Researcher: The target is a tetratricopeptide repeat protein from Erysipelotrichaceae: MNFDQQIYKAMILMDKGRENDAITCLKNCIEQAGENMLACARAHGILGEVYCELEDYASAKEHFEYLVEHQNTLETLYDDALSEEIENAKKNLQNMNS

The starting nanobody, numbered sequentially rather than by an antibody scheme, is: QVQLQESGGGLVQAGGSLRLSCAGSGRSGVFAVMAWFRQAPGKEREFVSSIDLSGDYTVYRDSVKGRFTIARDNAANAVYLQMNSLKPEDTAVYYCAAGFADSTDIYWGQGTQVTVSS

Where does it sit?

Modeller: On target helices carrying M37, L38, H70, T73, T76 and L77, and loops carrying E35, Y78 and D79. Structures and outcomes alike come from computation, not from an assay. Each mutant is compared with the template, the best design so far.

Researcher: What does A101->L in CDR3 do?

Modeller: It ranks worse. The alanine rests against target E35 and M37, while the leucine mutant has no reliable pose. A branched, oily side chain may fit poorly here.

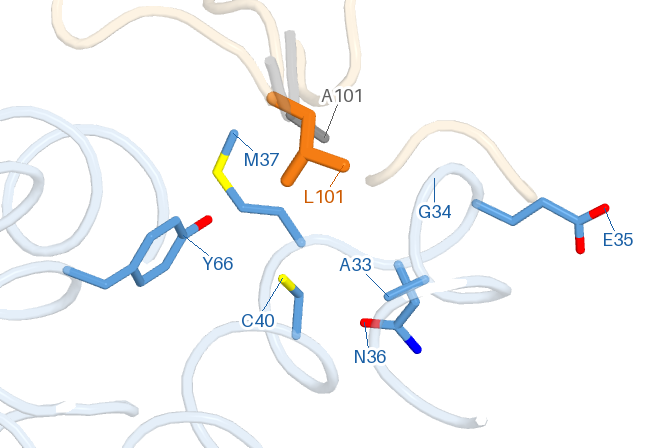
A101->L near target E35 and M37, with the old side chain gray, the new one orange and target residues blue. Each close-up shows one of several predicted models, with close polar atoms joined by dashes; the text goes by what most predictions agree on, which may be fewer bonds.

Researcher: And V33->Y in CDR1?

Modeller: The modelled interaction gets weaker. Valine packs against target L77 and Y78, and with tyrosine the binder cannot be placed confidently. The ring is probably too large.

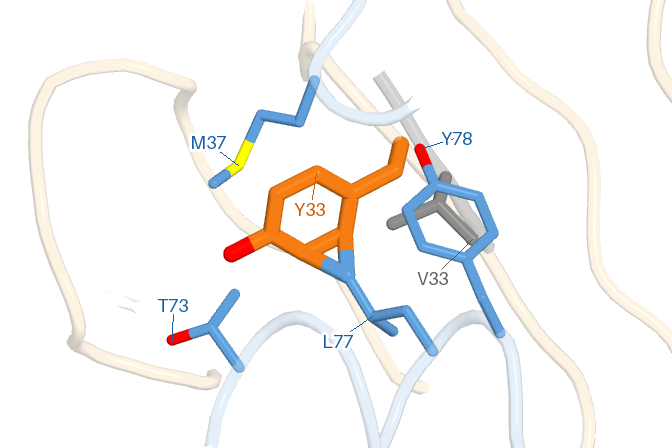
V33->Y with target L77 and Y78.

Researcher: What about F100->Y in CDR3?

Modeller: It is predicted to be tolerated, without gain, so F100 stays. Phenylalanine only grazes target E35 and M37, and tyrosine grazes just M37, leaving the added hydroxyl little to do.

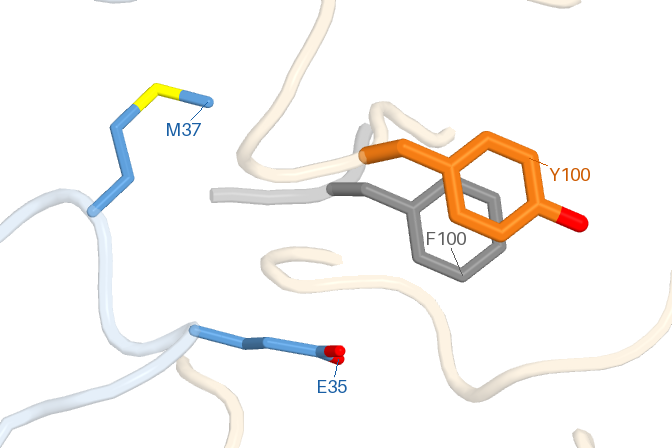
F100->Y with target E35 and M37.

Researcher: Suppose CDR2 takes L53->V and Y57->W together.

Modeller: That is a large predicted gain, and the pair enters the template. V53 keeps leucine's contact with target E35 and adds N36. W57 meets target L38, Y78 and A81 as tyrosine does, perhaps covering them better with its broader ring. Binder V30 also comes to rest on E35. Neither edit can be credited alone.

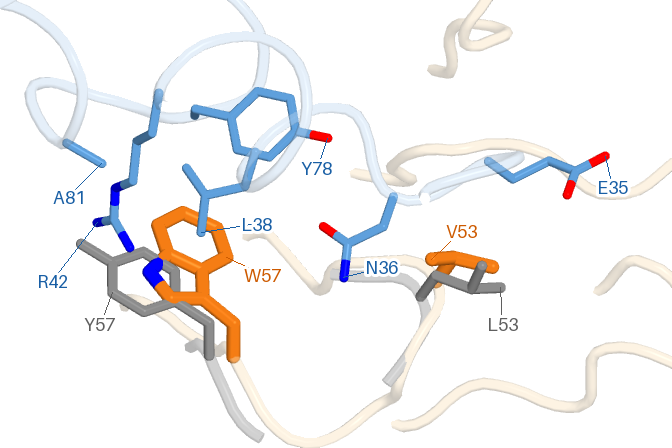
L53->V and Y57->W with target E35, N36, L38, Y78 and A81.

Researcher: How does V33->N fare?

Modeller: It ranks far worse. The pose shifts, and instead of packing on target L77 and Y78, the asparagine hydrogen-bonds to target Y8 and D15. Binder V30, W57 and I106 lose contacts with E35, A81 and L77, respectively. A polar amide seems ill suited to valine's hydrophobic patch.

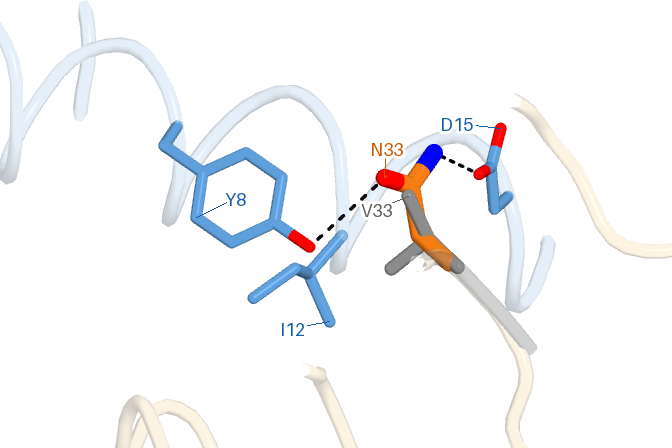
V33->N with target Y8 and D15, the old binder laid onto the new pose.

Researcher: And V33->I?

Modeller: A predicted loss. Isoleucine still lies against target L77 and Y78, but binder V30 comes off target E35. Even one extra carbon may nudge CDR1 out of place.

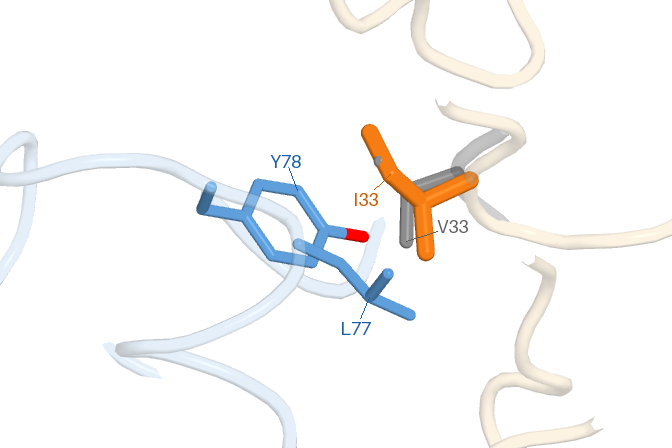
V33->I with target L77 and Y78.

Researcher: What happens with W57->Q?

Modeller: The modelled interaction gets much weaker. Tryptophan covers target L38, Y78 and A81, whereas glutamine yields no dependable pose. This largely nonpolar surface appears to want an aromatic ring.

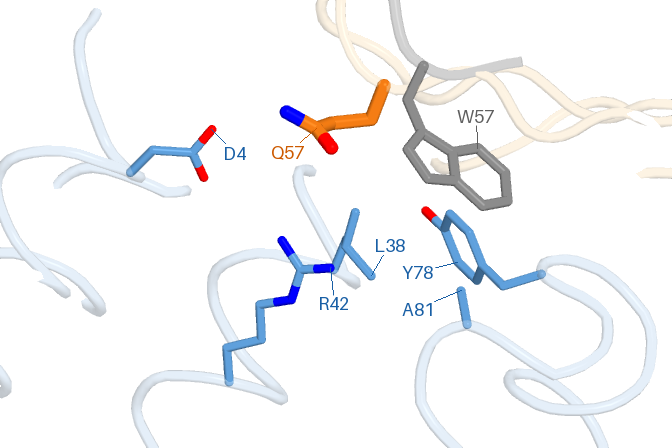
W57->Q with target L38, Y78 and A81.

Researcher: Take S50->F in CDR2 with S103->T in CDR3.

Modeller: Together they are predicted to be very damaging. S50 hydrogen-bonds to the backbone of target L77, and S103 brushes target H70; the mutant's placement is uncertain. Phenylalanine's side chain cannot make that bond and is much bulkier, but the two effects cannot be separated.

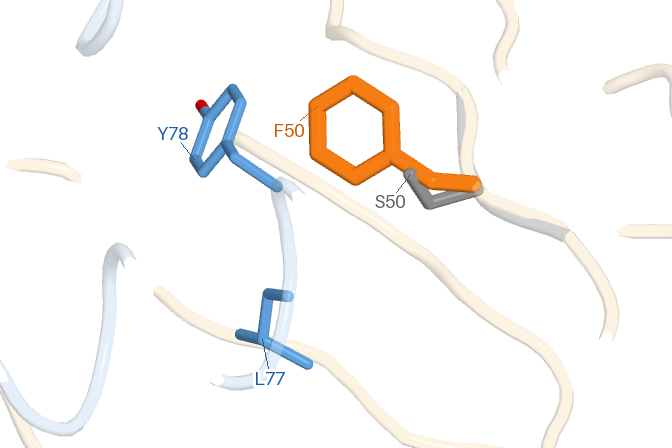
S50->F with target L77 and Y78, the mutant laid onto the template's pose.

Researcher: What of I106->Q in CDR3?

Modeller: It ranks far below the template. Isoleucine nestles against target N72, T73, T76 and L77, and glutamine leaves no convincing pose. Threonine methyl groups and a leucine probably make better partners for a hydrocarbon than for an amide.

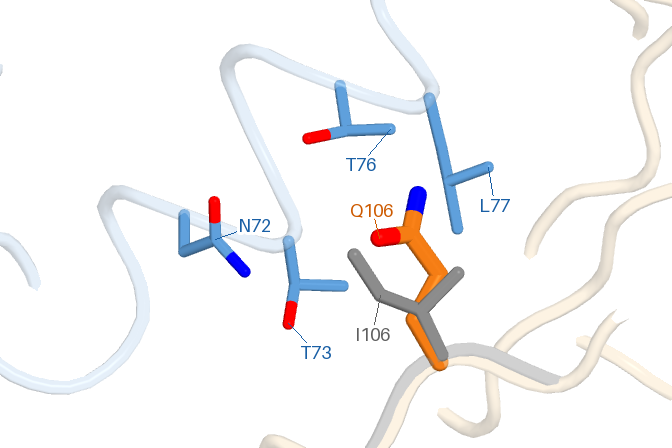
I106->Q with target N72, T73, T76 and L77, the mutant overlaid on the template's pose.

Researcher: And A32->T in CDR1?

Modeller: A large predicted loss. Alanine only skims target E35, M37 and Y78, yet with threonine the binder finds no clear position. Light contact need not mean there is room to spare.

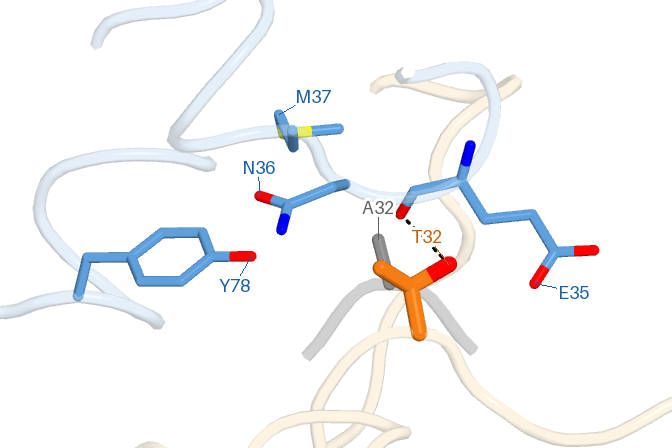
A32->T with target E35, M37 and Y78.

Researcher: What does A101->K do?

Modeller: It is predicted to be advantageous and joins the template. Alanine here packs only on target E35. Lysine lies along target G34, E35, M37 and C40 and hydrogen-bonds to the G34 backbone, while binder D102 gains a hydrogen bond to target Y66. Unlike leucine, tried on the earlier template, lysine is unbranched and ends in a hydrogen-bond donor, which may explain the difference.

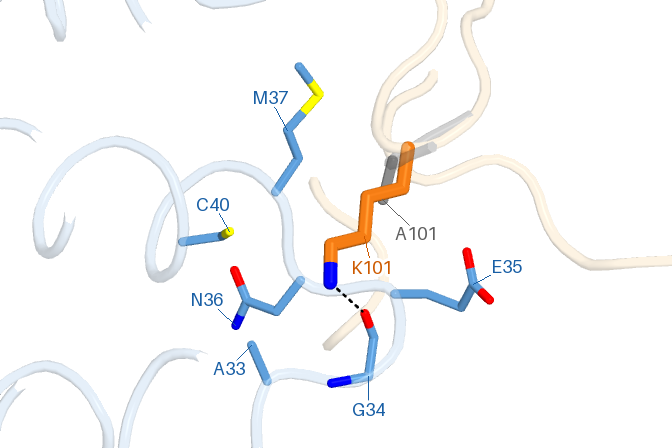
A101->K with target G34, E35, M37 and C40.

Researcher: How about S28->T in CDR1?

Modeller: The ranking is essentially unchanged, and S28 stays. Neither side chain makes lasting contact with the target.

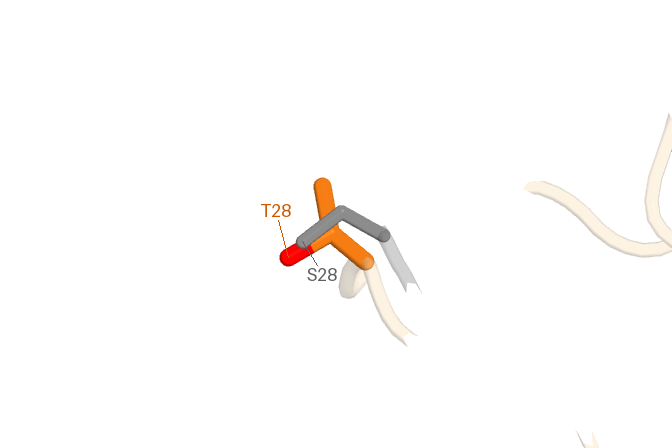
S28->T, with no target residue close enough to be drawn.

Researcher: And D102->T in CDR3?

Modeller: The modelled interaction weakens. Aspartate's hydrogen bond to target Y66 goes, threonine finds no steady partner, and binder V30 leaves target E35. A carboxylate is a good acceptor for a tyrosine hydroxyl, and threonine may not reach it.

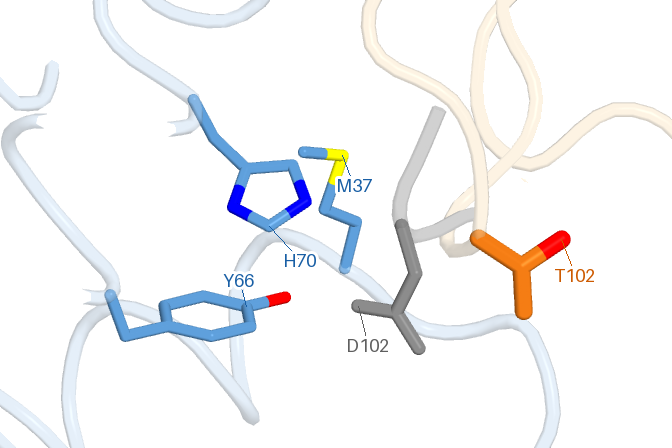
D102->T with target M37, Y66 and H70.

Researcher: What about A98->P in CDR3?

Modeller: It is predicted to be severely damaging. Alanine only brushes target L77, and the proline mutant has no trustworthy pose. Proline restricts the backbone and lacks an amide hydrogen, so it may distort the base of the loop.

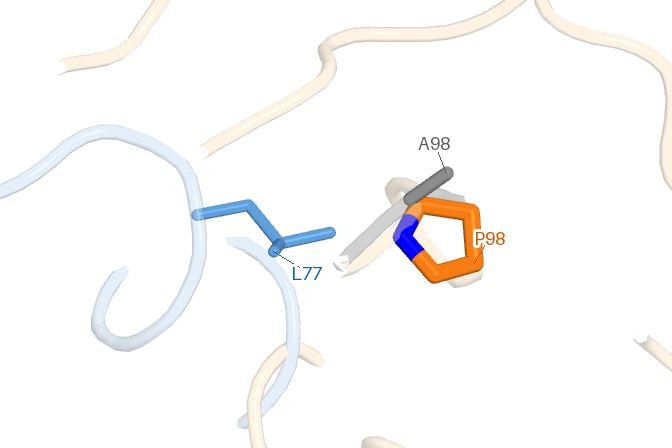
A98->P with target L77, the mutant laid onto the template's pose.

Researcher: How does D102->Y compare?

Modeller: It ranks far worse. Tyrosine gives up the bond to target Y66 and merely grazes target H70. Binder K101 gains a backbone hydrogen bond to H70, but V30 loses target E35. As with threonine, the missing carboxylate plausibly matters.

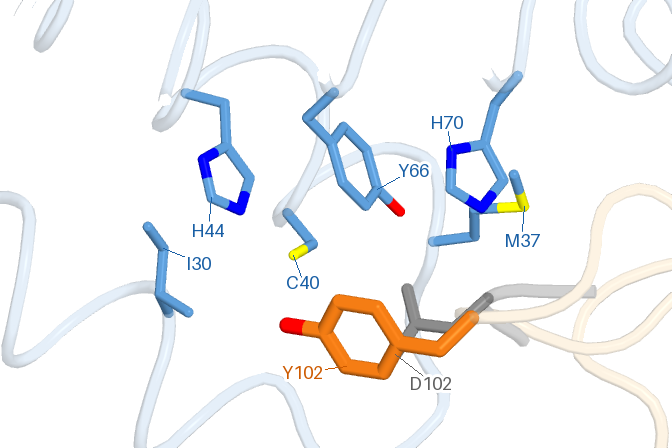
D102->Y with target M37, Y66 and H70.

Researcher: And V33->I combined with K101->G?

Modeller: The predicted loss is large. I33 keeps valine's contacts with target L77 and Y78, but glycine swaps all of lysine's for a backbone hydrogen bond to target E35. Binder A32 settles on E35 as V30 leaves it, and D102 loses target Y66. V33->I alone also ranks worse, on an earlier template, so both edits may contribute.

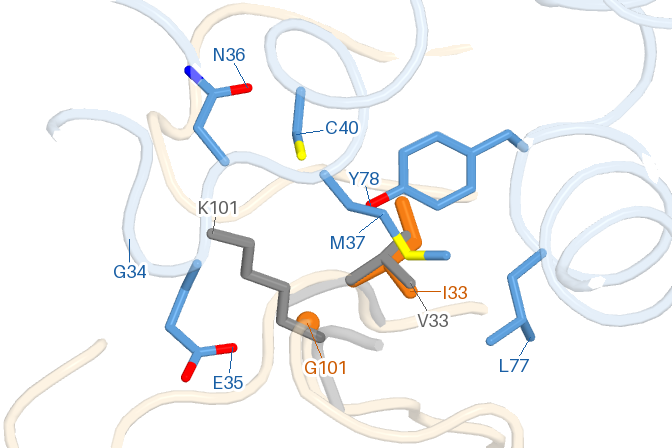
V33->I and K101->G with target G34, E35, M37, C40, L77 and Y78.

Researcher: What does G99->A in CDR3 do?

Modeller: The modelled interaction gets stronger, so the template takes A99. Glycine grazes target L77, and alanine grazes T73 too. Binder F37 gains packing on L77, while T104 loses its backbone hydrogen bond to T73. These small shifts do not clearly explain the gain, though alanine may stiffen the loop.

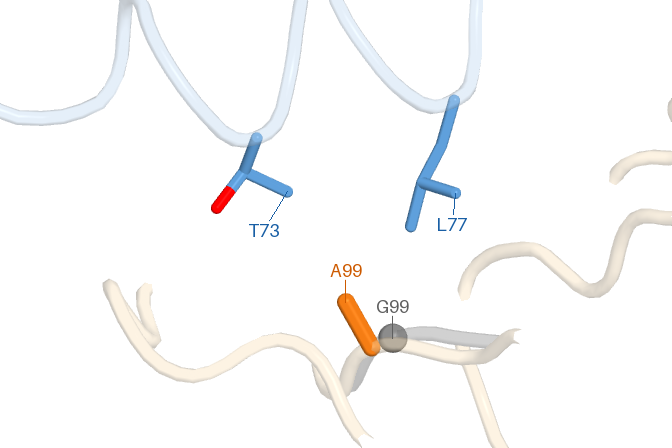
G99->A with target T73 and L77.

Researcher: And A32->I?

Modeller: It is predicted to be highly damaging. Alanine's light touch on target E35, M37 and Y78 gives way to an unreliable pose. Polar threonine and nonpolar isoleucine fare alike, which points to size or branching near the backbone as the problem.

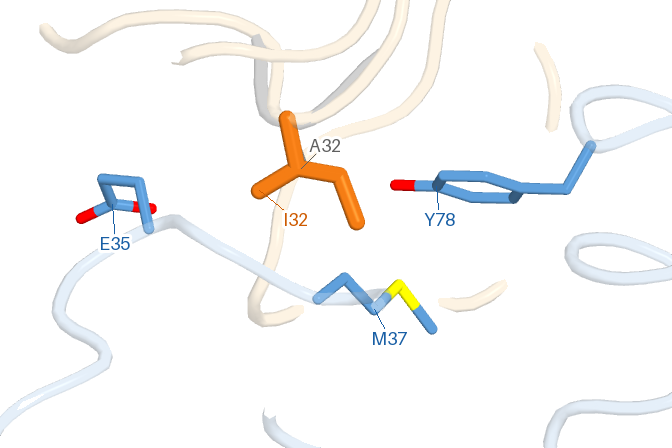
A32->I with target E35, M37 and Y78, the mutant overlaid on the template's pose.

Researcher: What about V30->I in CDR1?

Modeller: It ranks about level, so V30 stays. Valine packs against target E35 and isoleucine only skims it, which suggests that this contact is not decisive alone.

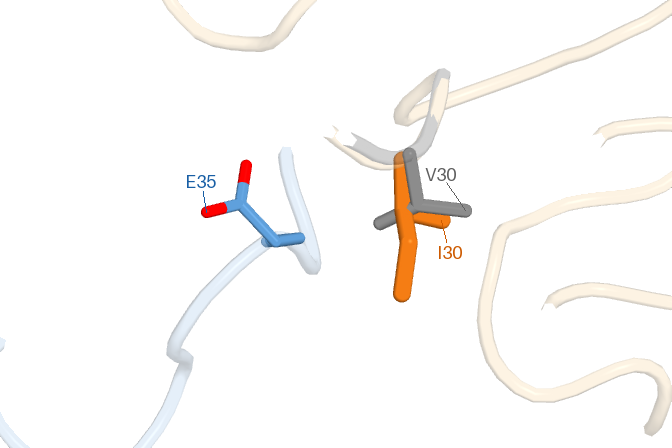
V30->I with target E35.

Researcher: Which design comes out best overall?

Modeller: The one carrying L53->V, Y57->W, G99->A and A101->K. It ranks far better than the start and has a confidently predicted interface, though real binding is unknown.

Its sequence is: QVQLQESGGGLVQAGGSLRLSCAGSGRSGVFAVMAWFRQAPGKEREFVSSIDVSGDWTVYRDSVKGRFTIARDNAANAVYLQMNSLKPEDTAVYYCAAAFKDSTDIYWGQGTQVTVSS

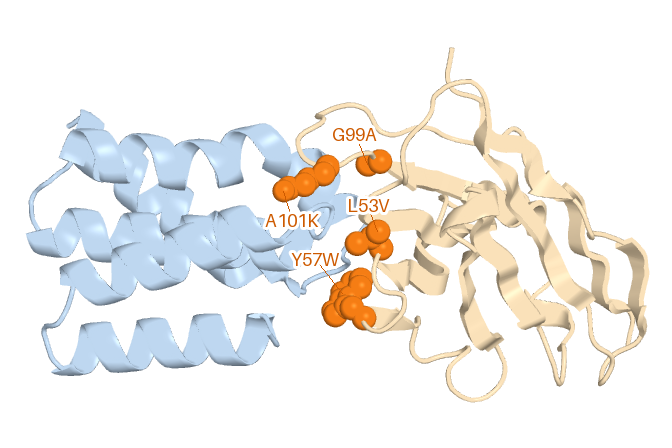
The whole final complex, with the target pale blue, the binder pale orange and side chains that differ from the start as orange spheres.

Researcher: So what does this target want from a binder?

Modeller: The predictions favor closely fitted hydrophobic packing around target T76, L77 and Y78, from binder V33 and I106 with framework F37 and W108. They favor an aromatic at binder 57 over target L38, Y78 and A81, best as tryptophan paired with V53 beside E35 and N36. The preferred polar contacts are binder K101 to the target G34 backbone and D102 to target Y66, with S50 retained against the L77 backbone. Small alanines suit binder 32, 98 and 99, while 28, 30 and 100 accept the conservative swaps tried.

They disfavor enlarging binder 32 or 33, polar amides at 33, 57 or 106, proline at 98, leucine at 101, and giving up the aspartate at 102.